# Mutating a nanobody against kynurenine formamidase

Target, kynurenine formamidase (BNA7) from Scheffersomyces stipitis: MSEKIVFYGKEQLQRIRIFNYSESNDKTLIVLHGGGWRDPRNSYNDFEDMANYILEEKKATNINIIGIDYRLSPFIKHPVHLIDVLTAFRYILENYKTGQLSIVGHSVGATLLLEILNYVEIIQTGLEQLETSEPSIEELQTLFDFISKNLTFKTMYFLDGIYDVRALLEEYPSYDFFVKSAFVSTVAIEEASQLSWKQHNEAFKIAVDKYEILHSLEDELLSLNQPKLFAKYLQDRKIECSFRTGNWGEHEQVYRSQAVSEHVLQNM

Starting nanobody: EVQLVESGGGLVQPGGSLRLSCAASGFTFSEYYMSWVRQAPGKGLEWVAVINSDGSKTDYVDSVKGRFTISRDNAKKSLYLQMNSLRAEDTAVYYCARYGSWMTRSWFDSRGQGTLVTVSS

The site was built mostly from target loops. The nanobody's CDR3 lay along target residues Gly35 to Arg41 and reached toward Leu221, His251 and a helix carrying Tyr175, Phe177 and Phe178. CDR2 covered target Pro74 and Phe75, with binder Lys57 forming a salt bridge to target Glu11.

Nothing here was measured experimentally: the structures and the effects on binding were all computational predictions. Numbering is sequential along each chain, rather than by an antibody scheme. Each step mutated the reference, meaning the best nanobody so far.

## Step 1: N52M, D59Y, S101N, W102N, W107F

Asn52 and Asp59 rested on target Phe75, Ser101 hydrogen-bonded to target Asp39, and Trp107 grazed target Arg38 and Phe177. Trp102 nestled among target Gly35, Gly36, Asp39, Phe178, Leu221 and His251.

Predicted affinity fell sharply, and the set was dropped. The pose shifted, and Asn102 only brushed target Arg38 and Phe178. Losing the large indole ring was a plausible cause, though five simultaneous mutations prevented a firm assignment.

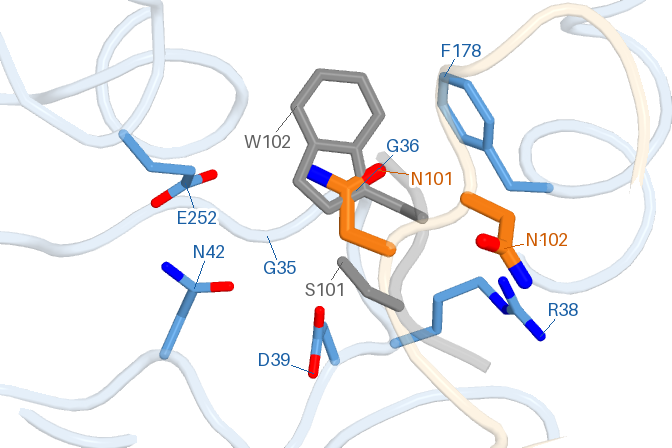
W102N and S101N near target Gly35, Arg38, Asp39 and Phe178, with old side chains gray, new ones orange and target residues blue. In every panel, a dashed line is a polar contact in that particular model; the text follows the consensus of the predictions, so the two can differ.

## Step 2: S101D, M103K, T104E

In CDR3, Ser101 bonded to target Asp39, Met103 lay against target Leu221 and Glu252, and Thr104 had no stable partner.

The combination was predicted to be very harmful and was discarded. All three new side chains formed salt bridges, but Asp101 also sat beside the negative target Asp39, and binder Trp102 lost its backbone hydrogen bond to that residue. Repulsion and the cost of stripping water from charges may have outweighed the new pairings.

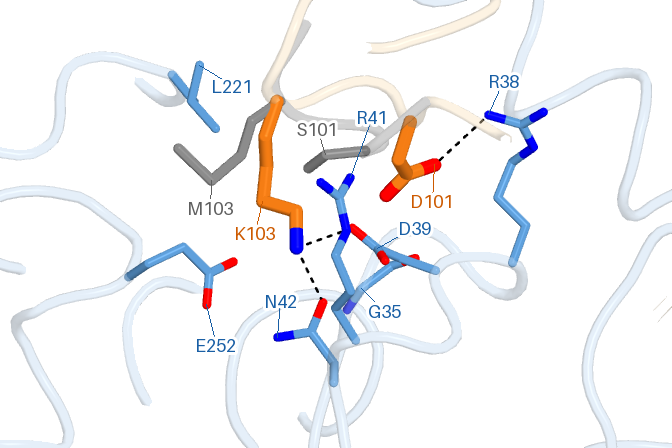
M103K and S101D beside target Arg38, Asp39, Leu221 and Glu252.

## Step 3: S53Q, M103K, T104E, S106T, S110Y

Met103 contacted target Leu221 and Glu252, while Ser106 skimmed target Arg38 and Phe177. Ser53 in CDR2 and Thr104 and Ser110 in CDR3 made no lasting contact.

Predicted affinity increased greatly, and this design became the reference. Lys103 kept the contact with target Leu221, Gln53 brushed target Pro40, and Thr106 grazed target Phe177; these modest contacts did not explain the gain. Since M103K and T104E also appeared in step 2, suspicion for that loss shifted toward S101D.

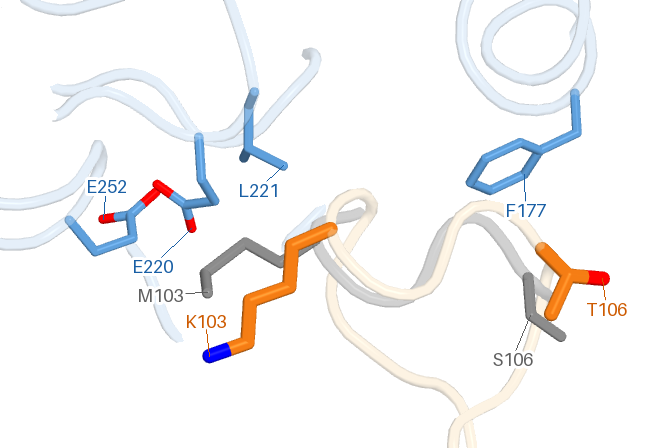
M103K and S106T with target Phe177, Leu221 and Glu252.

## Step 4: S30D, S101K, T106E

Ser30 in CDR1 had no target partner, Ser101 still bonded to target Asp39, and Thr106 lightly touched target Phe177.

These mutations were predicted to diminish binding and were not kept. Lys101 leaned on target Asp39 and Arg41 without the hydrogen bond. Asn, Asp and Lys at 101 had all accompanied losses, suggesting that a small hydroxyl fitted best, although none was tested alone.

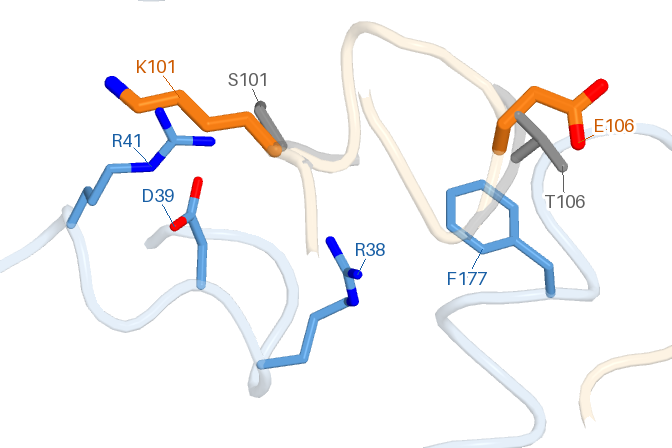
S101K and T106E near target Arg38, Asp39, Arg41 and Phe177.

## Step 5: S30D, S35T

Neither of these CDR1 serines consistently touched the target.

The pair was predicted to be harmless but no real help, so the reference stood. Asp30 and Thr35 likewise found no partners, which fitted the flat result.

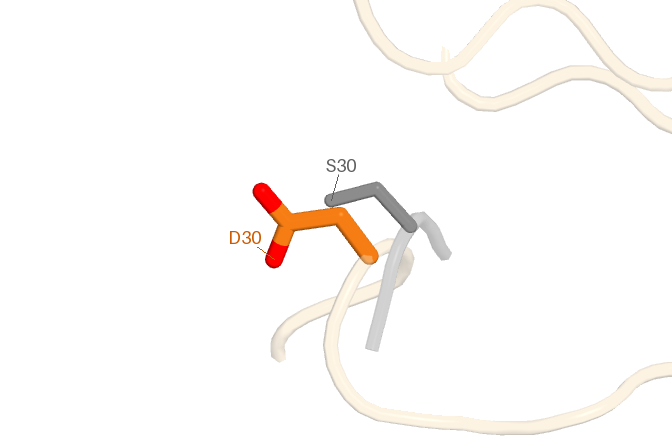
S30D, with no target residue close enough to draw.

## Step 6: T106N

Thr106 sat at the fringe of target Phe177.

Predicted affinity decreased slightly, so threonine stayed. Asn106 made the same marginal contact. Elsewhere, binder Lys103 gained a salt bridge to target Asp39, while binder Val50 lost contact with target Pro74. Threonine's branched side chain may have supported the loop's shape a little better.

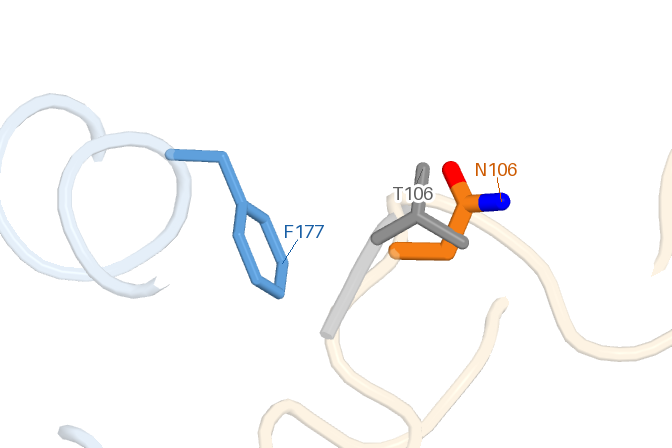
T106N beside target Phe177.

## Step 7: T28D, S30D, S35T

Thr28, Ser30 and Ser35, all in CDR1, lacked persistent target contacts.

The trio was predicted to boost binding and was carried forward. The new residues made no lasting contacts either, so the interface offered no direct explanation. Only T28D distinguished this step from step 5, hinting at an effect of Asp28 on loop shape or long-range electrostatics.

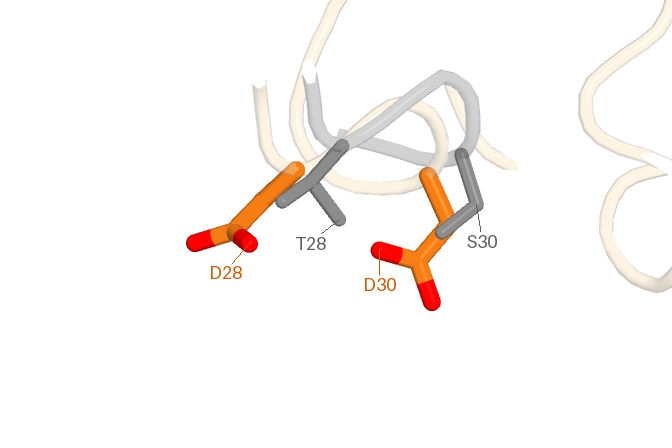
T28D and S30D, with no target residue within drawing range.

## Step 8: D28T, S56E, R98T

Asp28, Ser56 in CDR2 and Arg98 at the base of CDR3 had no stable target partners in the reference.

The variant was far inferior by the score and was set aside. Its new side chains did not engage the target. However, binder Tyr32 lost contact with target Arg41, which now paired with binder Asp109, and binder Trp102 lost its backbone bond to target Asp39. Arg98 may have braced CDR3, though this step could not separate the three mutations.

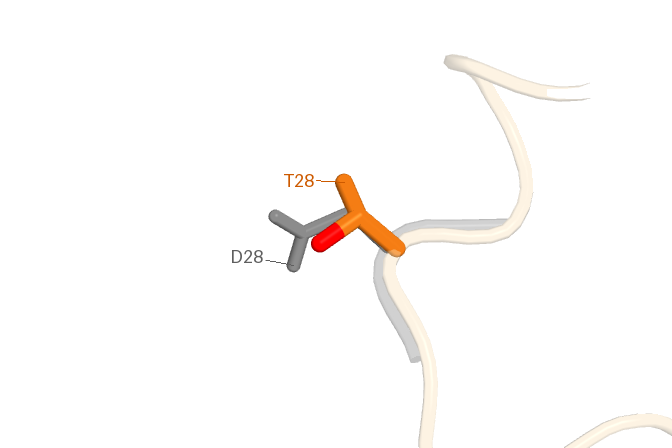
D28T, with no target residue near enough to show.

## Step 9: W102F, W107V

Trp102 filled a target pocket lined by Gly35, Gly36, Tyr175, Phe178, Leu221, Leu222 and His251. Binder Trp107 lay against target Phe177 and made a backbone hydrogen bond to target Arg38.

Predicted affinity fell steeply, and both tryptophans were retained. Phe102 occupied much of the pocket but no longer reached the glycines. Val107 still touched target Phe177 but lacked the backbone bond. The smaller side chains probably fitted less completely, and either could have driven the loss.

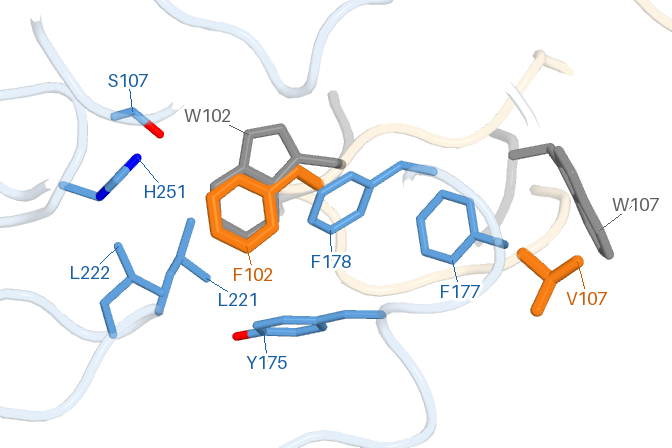
W102F and W107V among target Tyr175, Phe177, Phe178, Leu221 and His251.

## Step 10: D28T, S56E, T106V

Of the three original residues, only Thr106 met the target, glancing off Phe177.

This set was predicted to be mildly harmful and was not adopted. Val106 made the same faint contact, leaving the dip unexplained. Because D28T and S56E cost little here, R98T became the likelier cause of the large loss in step 8.

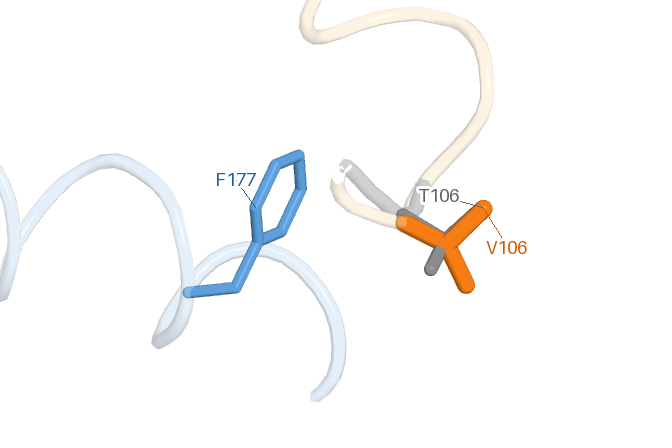
T106V next to target Phe177.

## Step 11: Y99W, R105K

In CDR3, Tyr99 hydrogen-bonded to target Arg38 and rested against it and Pro40. Arg105 lay along target Tyr175 and hydrogen-bonded to it.

Predicted affinity rose slightly, and both mutations entered the reference. Trp99 bonded to the backbone of target Arg38, kept the earlier packing and extended to target Pro74. Lys105 touched target Tyr175 without a hydrogen bond. The broader ring may have supplied the gain, but neither mutation was isolated.

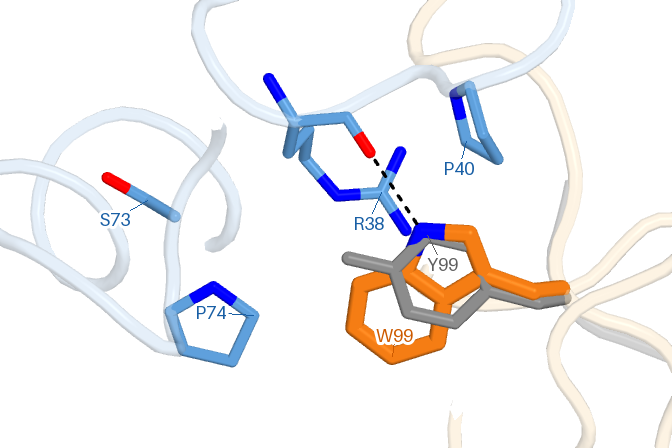
Y99W with target Arg38, Pro40, Ser73 and Pro74.

## Step 12: S56E, W99Y, K105R

Trp99 spanned target Arg38, Pro40 and Pro74, Lys105 touched target Tyr175, and Ser56 had no partner.

The result was slightly inferior by the score, so the reference held. Tyr99 bonded to target Arg38 but fell short of Pro74, and Arg105 did not recover its hydrogen bond. This was consistent with a small benefit from tryptophan's reach.

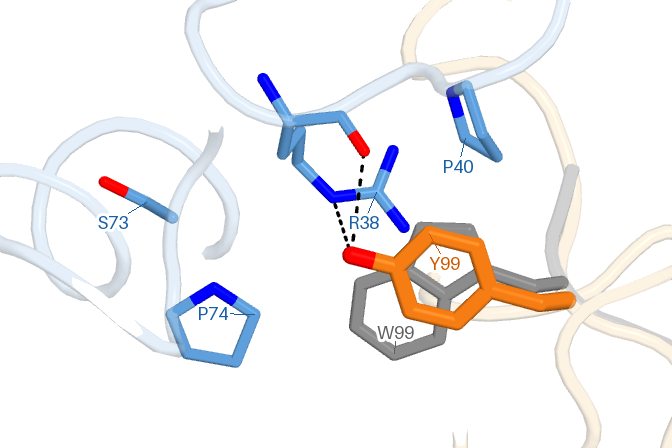
W99Y against target Arg38, Pro40, Ser73 and Pro74.

## Step 13: D28T, S56E

Neither Asp28 nor Ser56 held a contact with the target.

Predicted affinity was essentially unchanged, and the reference was kept. Thr28 and Glu56 also stayed unengaged. This pointed to R98T in step 8 and T106V in step 10 as the costly mutations. It also cast doubt on the importance of Asp28, unless Glu56 compensated for the lost negative charge.

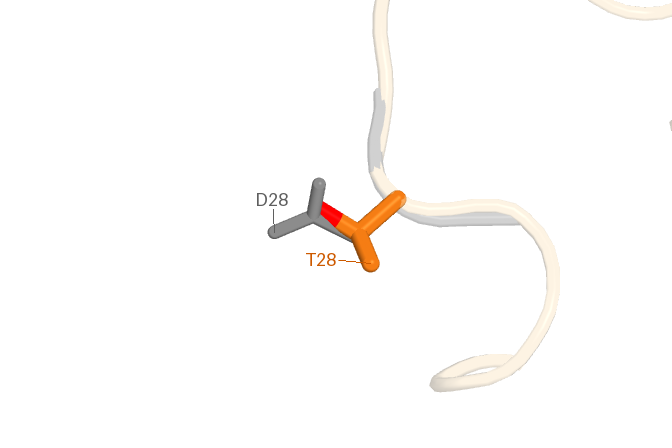
D28T, without any target residue close enough to include.

## Step 14: N52S, T106Y, W107I

Asn52 rested on target Phe75. Thr106 grazed target Phe177, while binder Trp107 pressed against it.

These mutations were predicted to diminish binding greatly and were dropped. Ser52 kept its contact and Tyr106 only skimmed the target, but Ile107 lost the packing against target Phe177. Both replacements of Trp107 had accompanied large losses, suggesting that its bulk supported the interface, though other mutations were present each time.

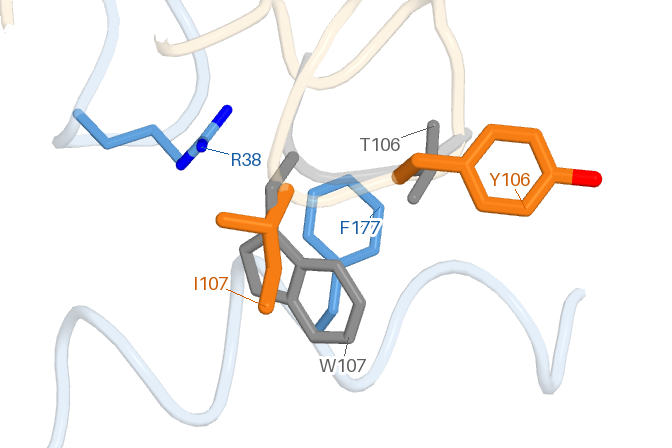
W107I and T106Y near target Arg38 and Phe177.

## The final design

The design from step 11 was best overall, with predicted affinity far above that of the start. It carried T28D, S30D, S35T, S53Q, Y99W, M103K, T104E, R105K, S106T and S110Y.

Final nanobody: EVQLVESGGGLVQPGGSLRLSCAASGFDFDEYYMTWVRQAPGKGLEWVAVINQDGSKTDYVDSVKGRFTISRDNAKKSLYLQMNSLRAEDTAVYYCARWGSWKEKTWFDYRGQGTLVTVSS

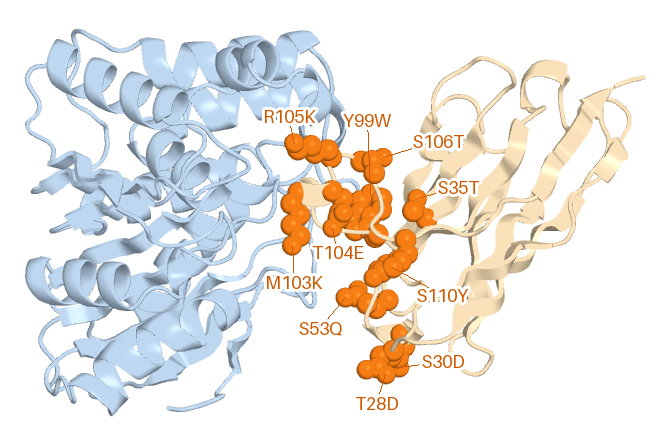
The final complex, with the target pale blue, the binder pale orange and side chains that differ from the start as orange spheres.

## What this target wants from a binder

The predictions favored large aromatic side chains in CDR3: Trp102 in the target pocket between Gly35, Phe178 and His251, Trp107 against target Phe177, and, more tentatively, Trp99 across target Arg38, Pro40 and Pro74. Backbone hydrogen bonds to target Arg38 and Asp39 accompanied this packing. Around that core they favored a small Ser101, Thr106, and Arg98 as a probable loop support, with long side chains at 103 and 105 lying on target Leu221 and Tyr175.

Binder Tyr33, Val50, Asn52, Lys57 and Asp59 covered target Phe75, while binder Glu31 and Lys57 paired with target Arg41 and Glu11, respectively.

The predictions disfavored designs that shrank binder Trp102 or Trp107, put a charged or larger residue at 101, or removed Arg98. Extra salt bridges did not by themselves ensure higher predicted affinity.